Researcher: The target is 6-carboxy-5,6,7,8-tetrahydropterin synthase from Gemmatimonadota, and its site is a patch of loops and helices. The binder is an antibody Fv, numbered sequentially along each chain.

Target: MDERMVYTVSAQAHYDAAHFLRNYDGKCAQLHGHRYVVEVAVQSEELDESGIAFDFVDLKAHLRDLAGMLDHQNLNDLAPFREVETSAENQAAWFYRELKARLPEKLAGGLLYARVWETPTNWAQYGPAHAPLPASRTFPVD

Starting binder: VH: QITLKESGPTLVKPTQTLTLTCTVSGFSLTSHNVHWIRQPPGKALEWLGVIHHNGYKSYNAAFMSRLTITKDNSKNQVVLTMNNMDPVDTATYYCARLDSITGYFLYWGQGTLVTVSS VL: DIQMTQSPSSLSASVGDRVTITCKASQDIYKILAWYQQKPGKAPKLLIYDATNRATGVPDRFSGSGYGTDFTFTISSLQPEDIATYFCQQQWSTPLTFGQGTKLEIK

Predicted starting complex, target first:
Amino acid sequence: MDERMVYTVSAQAHYDAAHFLRNYDGKCAQLHGHRYVVEVAVQSEELDESGIAFDFVDLKAHLRDLAGMLDHQNLNDLAPFREVETSAENQAAWFYRELKARLPEKLAGGLLYARVWETPTNWAQYGPAHAPLPASRTFPVD
Amino acid sequence: QITLKESGPTLVKPTQTLTLTCTVSGFSLTSHNVHWIRQPPGKALEWLGVIHHNGYKSYNAAFMSRLTITKDNSKNQVVLTMNNMDPVDTATYYCARLDSITGYFLYWGQGTLVTVSS
Amino acid sequence: DIQMTQSPSSLSASVGDRVTITCKASQDIYKILAWYQQKPGKAPKLLIYDATNRATGVPDRFSGSGYGTDFTFTISSLQPEDIATYFCQQQWSTPLTFGQGTKLEIK
């Protein structure tokens, strides 16, 4: 079997938000804030004539717009989290679904994951079952 | 069949406390949130607050200082309490629930008119 | 708080006419907007959700459009049973807020 080769493009954005967990007994049940980082990655088997698999500017613009919807907000007040908890897991799922809906159909099929970091070492990810996992990383310095 | 029905006094004097009960059927209060919304005569609807399936409450800041929402899951009842009623609080009071599929208010009670006057 | 401003406040039209009502949000609510019909003495009835989608059982003559801050509700061919007040509602952020309504009458 020939090894399948793909190009992978990623983008990150950050947002500062407050939240609490409604179904939790502990400190996370009290309102608190995080600097979240969201990362997404898209795969493509092809490059255009400029040698680009996907324009970083377009991917980052979509991601920054979504992150901006959550930035400087209490997440518990917002529509995405009215019926589900404001966990990093549910945030990752929201980013994945919203970004998939915004991307051109060709590129939407290549969306690998959305990953939300609450701390330098704590993250949650949503995507197809075989999406890559990071080994370790720190918060991006914006 | 999903239903909500508001009950309680229709006339309240200024400064008194209003207590309204929303009795629900066809769904569990442990699975769905219930909202309170009012409509002054001839005016826009005003969202008052919500009680979540797990007991968490969220109130409109404009009413927060005098508003309490509680529930009894076993009795299928959600209770609105509003202190220090004023004639401007005269309105039809509704309880409502979001539709699980669309996430918008599909299910409303019939409403109960509460008049605040001497 | 997000203010919802509706126009016009009242409207009179003939059966078969196309009716258009607008709703403007004071800040970006993306697509998170609903339209309701309310007849006298009755609770609101959901017609349109997420700005453009008809709720189950809602006739094809009702439609919605818009994104961001400017939204439009349309009845393509007015019917006698459409006499009601119509209003929009944003659901992006609490407190949830409603337009003041448009009273629709038939000539």

How do they meet?

Modeller: The heavy chain faces target F20, R22, N23 and E83, while the light chain covers M69 and a stretch from D77 to R82. Every structure and binding outcome here is computed, not measured. Each step mutates the template, meaning the best design so far.

Researcher: How does heavy-chain Y56→N + light-chain T94→V look for binding?

Modeller: Poor; predicted binding deteriorates. In the template, Y56 in CDR-H2 rests against target F20 and R22, and T94 in CDR-L3 hydrogen-bonds to target D77. The mutations remove an aromatic ring and threonine's hydroxyl, but the variant has no reliable pose, and either could be responsible.

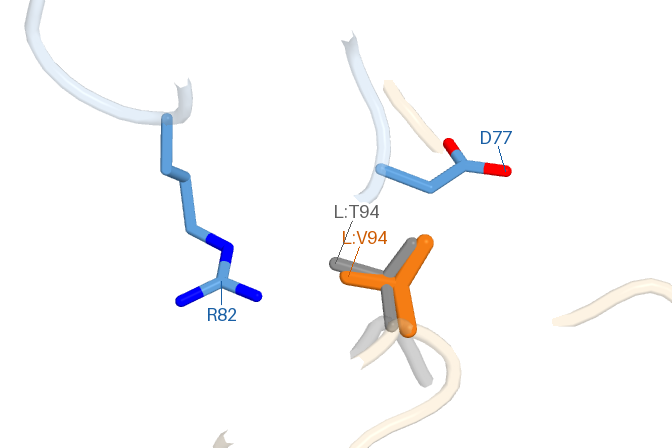
Light-chain T94→V near target D77 and R82, with the old side chain gray, the new one orange and target residues blue. These views use one predicted model apiece and draw its polar contacts as dashes; the text goes by what most predictions agree on, which may be fewer bonds.

Researcher: Does the antibody bind better with heavy-chain L98→W?

Modeller: No, about the same in the prediction. This CDR-H3 leucine touches target E83. Tryptophan also reaches R82, without evident benefit, so leucine stays.

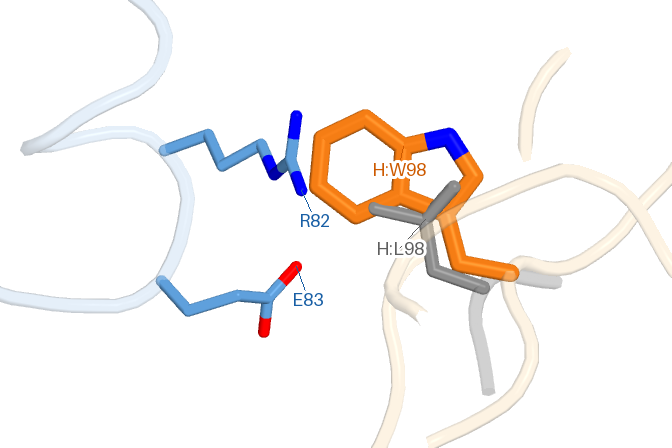
Heavy-chain L98→W beside target R82 and E83.

Researcher: Is the heavy-chain H52→Y variant stronger or weaker than the template?

Modeller: Weaker, as modelled. The CDR-H2 histidine lies against target R22. Tyrosine may be too long there, though the variant cannot be placed confidently enough to tell.

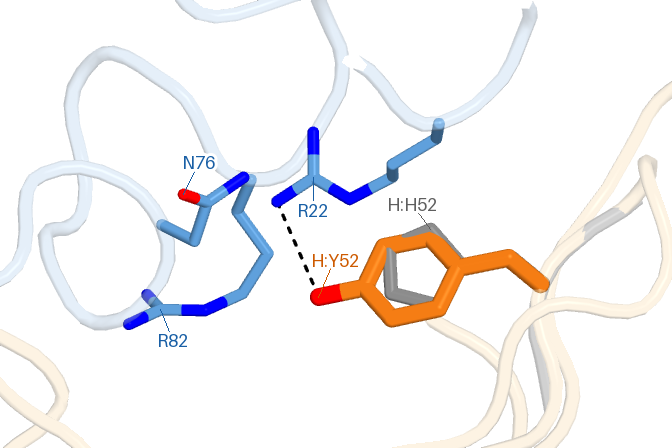
Heavy-chain H52→Y with target R22, N76 and R82.

Researcher: Is binding tighter or looser with heavy-chain S100→Y + light-chain Y30→F?

Modeller: Far looser, by prediction, with no dependable pose. S100 in CDR-H3 has no lasting partner, while Y30 in CDR-L1 leans on target M69. Added bulk at the first or the lost hydroxyl at the second might matter.

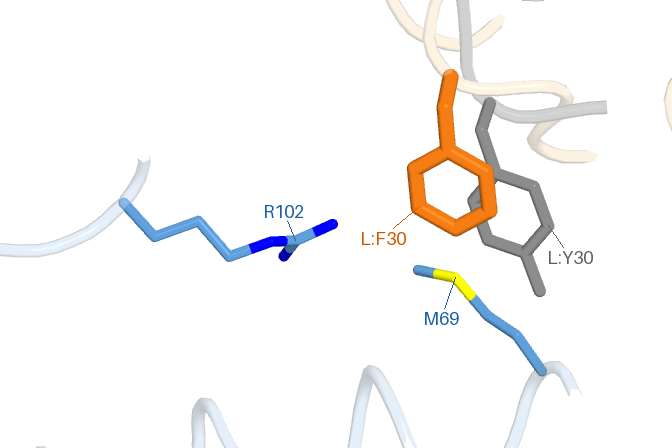
Light-chain Y30→F near target M69 and R102.

Researcher: Is binding better after heavy-chain N33→K + N54→W, or not?

Modeller: Not better; computed binding is essentially unchanged. In CDR-H1, lysine replaces a hydrogen bond to target E83 with a salt bridge, but sits near the like-charged R82. In CDR-H2, tryptophan still touches target R22 but gives up the bond to its backbone and the contact with N23. Heavy-chain H52 and L98 lose their packing, while light-chain T94 gains some against target R82. Gains and losses plausibly cancel, and the template stands.

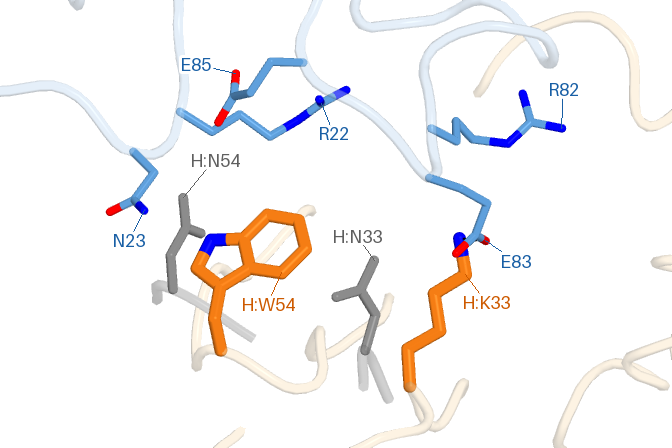
Heavy-chain N33→K + N54→W among target R22, N23, R82 and E83.

Researcher: Would light-chain Y30→R + I32→L be preferred over the template?

Modeller: No, the template is expected to bind better. These CDR-L1 mutations replace the ring against target M69 and reshape a side chain that only grazes target A79. Losing the ring is a plausible cause, but the new pose is uncertain.

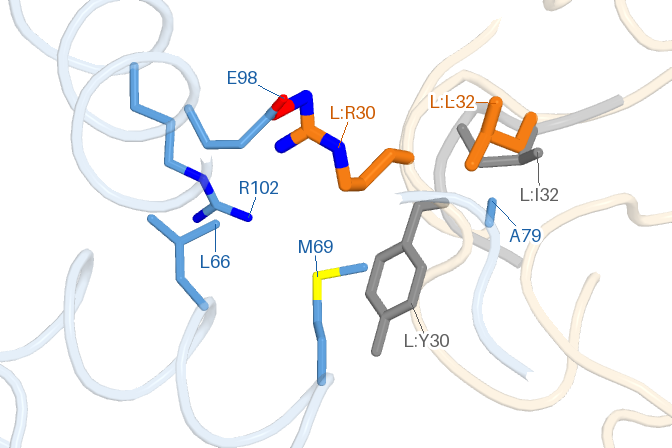
Light-chain Y30→R + I32→L near target M69, A79 and R102.

Researcher: How does light-chain K31→Y + S93→L look?

Modeller: Very poor; predicted binding falls sharply. K31 in CDR-L1 has no stable partner, and S93 in CDR-L3 merely brushes target D77, L78 and R82. With no trustworthy pose for the variant, these contacts do not explain the drop.

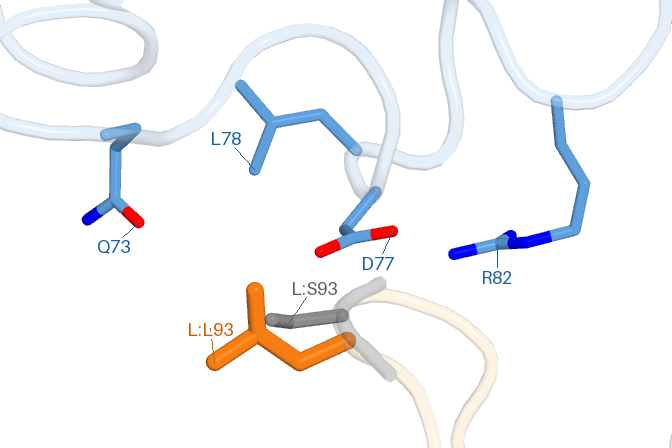
Light-chain S93→L with target Q73, D77, L78 and R82.

Researcher: Does the antibody bind better with light-chain S93→K?

Modeller: Yes, better in the prediction. Where serine hardly reaches the surface, lysine hydrogen-bonds to target Q73 and lies along L78. Its long hydrocarbon stem and charged tip seem to suit those neighbours, one nonpolar and one polar. K93 joins the template.

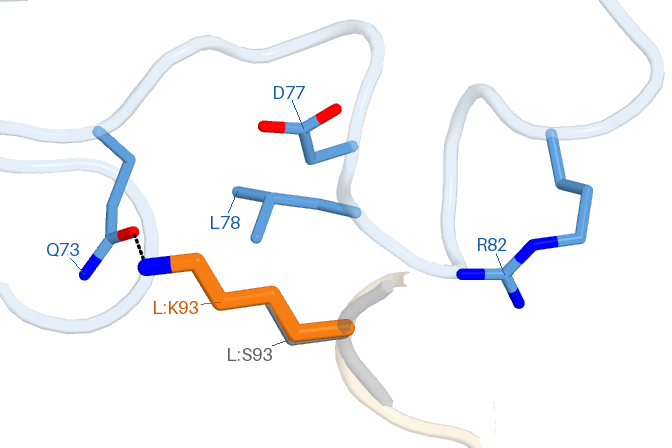
Light-chain S93→K with target Q73, D77, L78 and R82.

Researcher: Is heavy-chain H52→F + G103→S stronger or weaker than this template?

Modeller: Neither; it is modelled about on par and is not kept. Phenylalanine preserves the contact with target R22, hinting that tyrosine's hydroxyl is the difficulty at position 52. In CDR-H3, serine just skims target E83, where glycine makes no consistent contact.

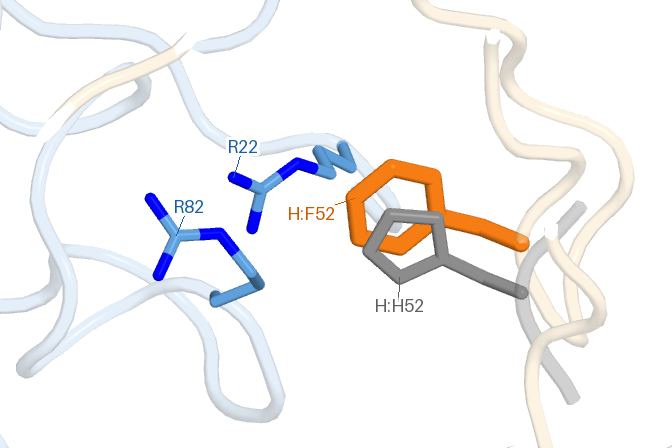
Heavy-chain H52→F beside target R22 and R82.

Researcher: Is light-chain K93→L + T94→D tighter or looser?

Modeller: Neither; predicted affinity roughly matches the template, which stays. Leucine trades target Q73 and L78 for contact with D77. Aspartate keeps the backbone bond to target D77 and forms a salt bridge with R82, perhaps offset by repulsion from D77. Heavy-chain N54 also picks up contact with target N23.

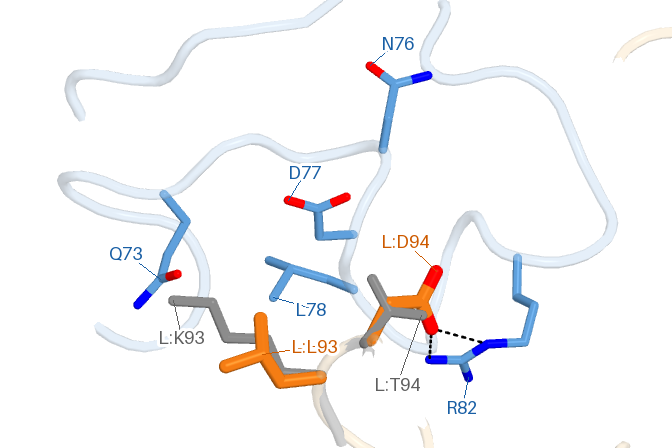
Light-chain K93→L + T94→D among target Q73, D77, L78 and R82.

Researcher: Is binding better after light-chain Y30→M + K93→L?

Modeller: No, it is computed to be far worse, with no settled pose. The ring against target M69 and the amine reaching Q73 both go. Since L93 is tolerated alongside D94, suspicion falls on losing Y30, though that is not isolated.

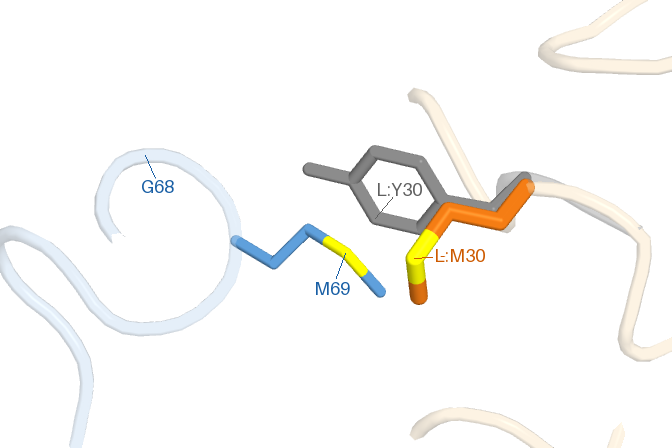
Light-chain Y30→M, laid onto the earlier design's pose, near target G68 and M69.

Researcher: Would light-chain Y30→A + K93→E be preferred?

Modeller: No, the template is predicted to bind far better. Alanine offers target M69 little surface, and glutamate could repel target D77. Both are inferences, as the variant's placement is unreliable.

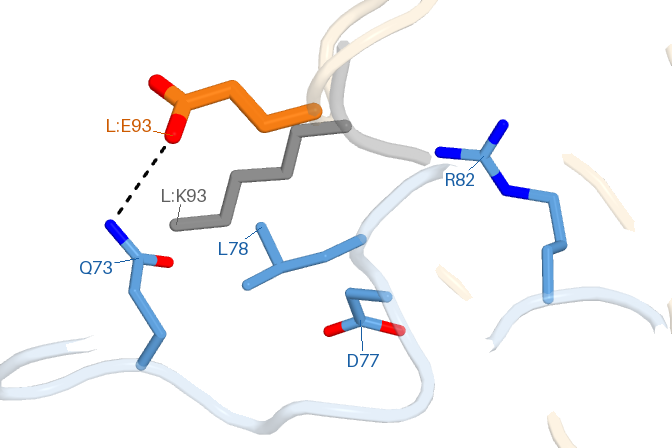
Light-chain K93→E with target Q73, D77, L78 and R82.

Researcher: How does light-chain T94→L look?

Modeller: Unremarkable, with predicted binding about unchanged, so threonine stays. Leucine loses the side-chain hydrogen bond to target D77 but keeps the backbone one, and rests against D77 and R82. The hydroxyl seems dispensable here.

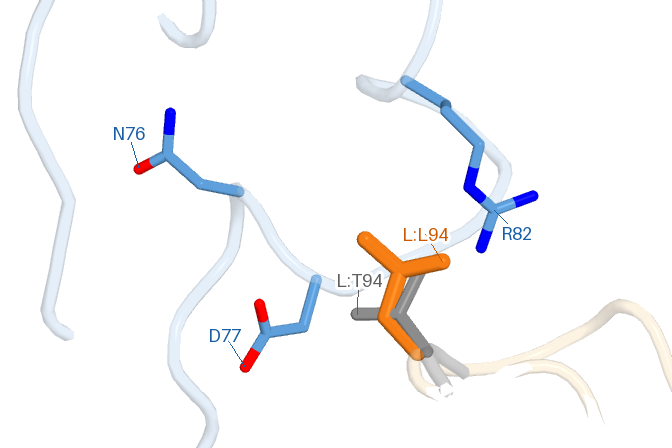
Light-chain T94→L near target N76, D77 and R82.

Researcher: Does the antibody bind better with heavy-chain G103→E + light-chain I32→Y?

Modeller: Yes, far better, as modelled. Tyrosine settles against target A79, which isoleucine only grazes. Glutamate adds contact with target E83, although two acids are hardly natural partners. Elsewhere, light-chain K31 gains a salt bridge to target E98, light-chain W92 a backbone hydrogen bond to target R82, and heavy-chain L98 contact with that same arginine. The interface may seat more snugly overall, but neither mutation can take sole credit. Both enter the template.

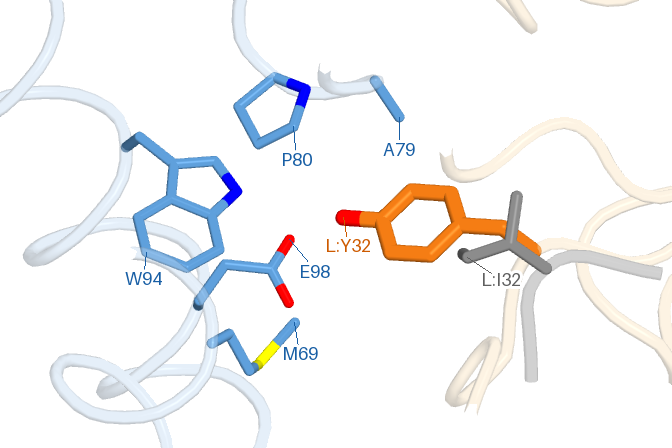
Light-chain I32→Y among target M69, A79, P80, W94 and E98.

Researcher: Is light-chain Q91→Y stronger or weaker than this template?

Modeller: Weaker, by prediction, so glutamine stays. This CDR-L3 position keeps its backbone hydrogen bond to target R82, but heavy-chain L98 loses contact with that arginine. The larger ring may disturb the packing around it.

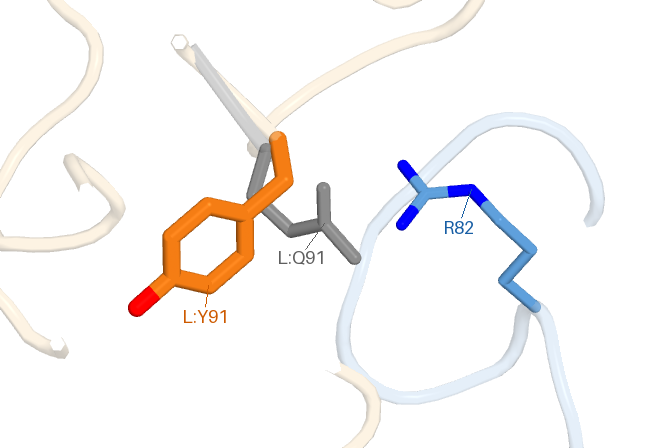
Light-chain Q91→Y beside target R82.

Researcher: Which design comes out best?

Modeller: The one carrying heavy-chain G103→E + light-chain I32→Y + light-chain S93→K. It is predicted to bind far better than the start, with a confidently modelled interface.

Final binder: VH: QITLKESGPTLVKPTQTLTLTCTVSGFSLTSHNVHWIRQPPGKALEWLGVIHHNGYKSYNAAFMSRLTITKDNSKNQVVLTMNNMDPVDTATYYCARLDSITEYFLYWGQGTLVTVSS VL: DIQMTQSPSSLSASVGDRVTITCKASQDIYKYLAWYQQKPGKAPKLLIYDATNRATGVPDRFSGSGYGTDFTFTISSLQPEDIATYFCQQQWKTPLTFGQGTKLEIK

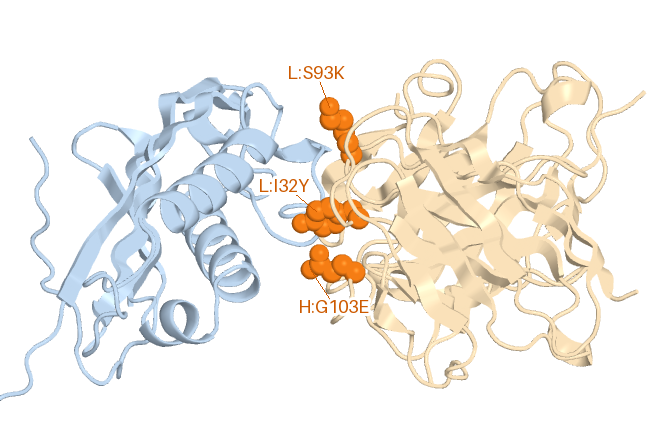
The final complex, with the target pale blue, the binder pale orange and side chains that differ from the start as orange spheres.

Researcher: What does this target want from a binder?

Modeller: On the light chain, the predictions favor aromatic residues at 30, 32 and 92 over target M69 and L78 to P80, lysines at 31 and 93 reaching target E98 and Q73, and backbone bonds from CDR-L3 to target D77, A79 and R82. On the heavy chain, they favor histidine or phenylalanine at 52, N54 and Y56 around target R22, with N33, L98 and E103 facing target E83.

They disfavor tyrosine at heavy-chain 52 or light-chain 91. Every variant lacking light-chain Y30 is also predicted weaker, though each carries a second mutation.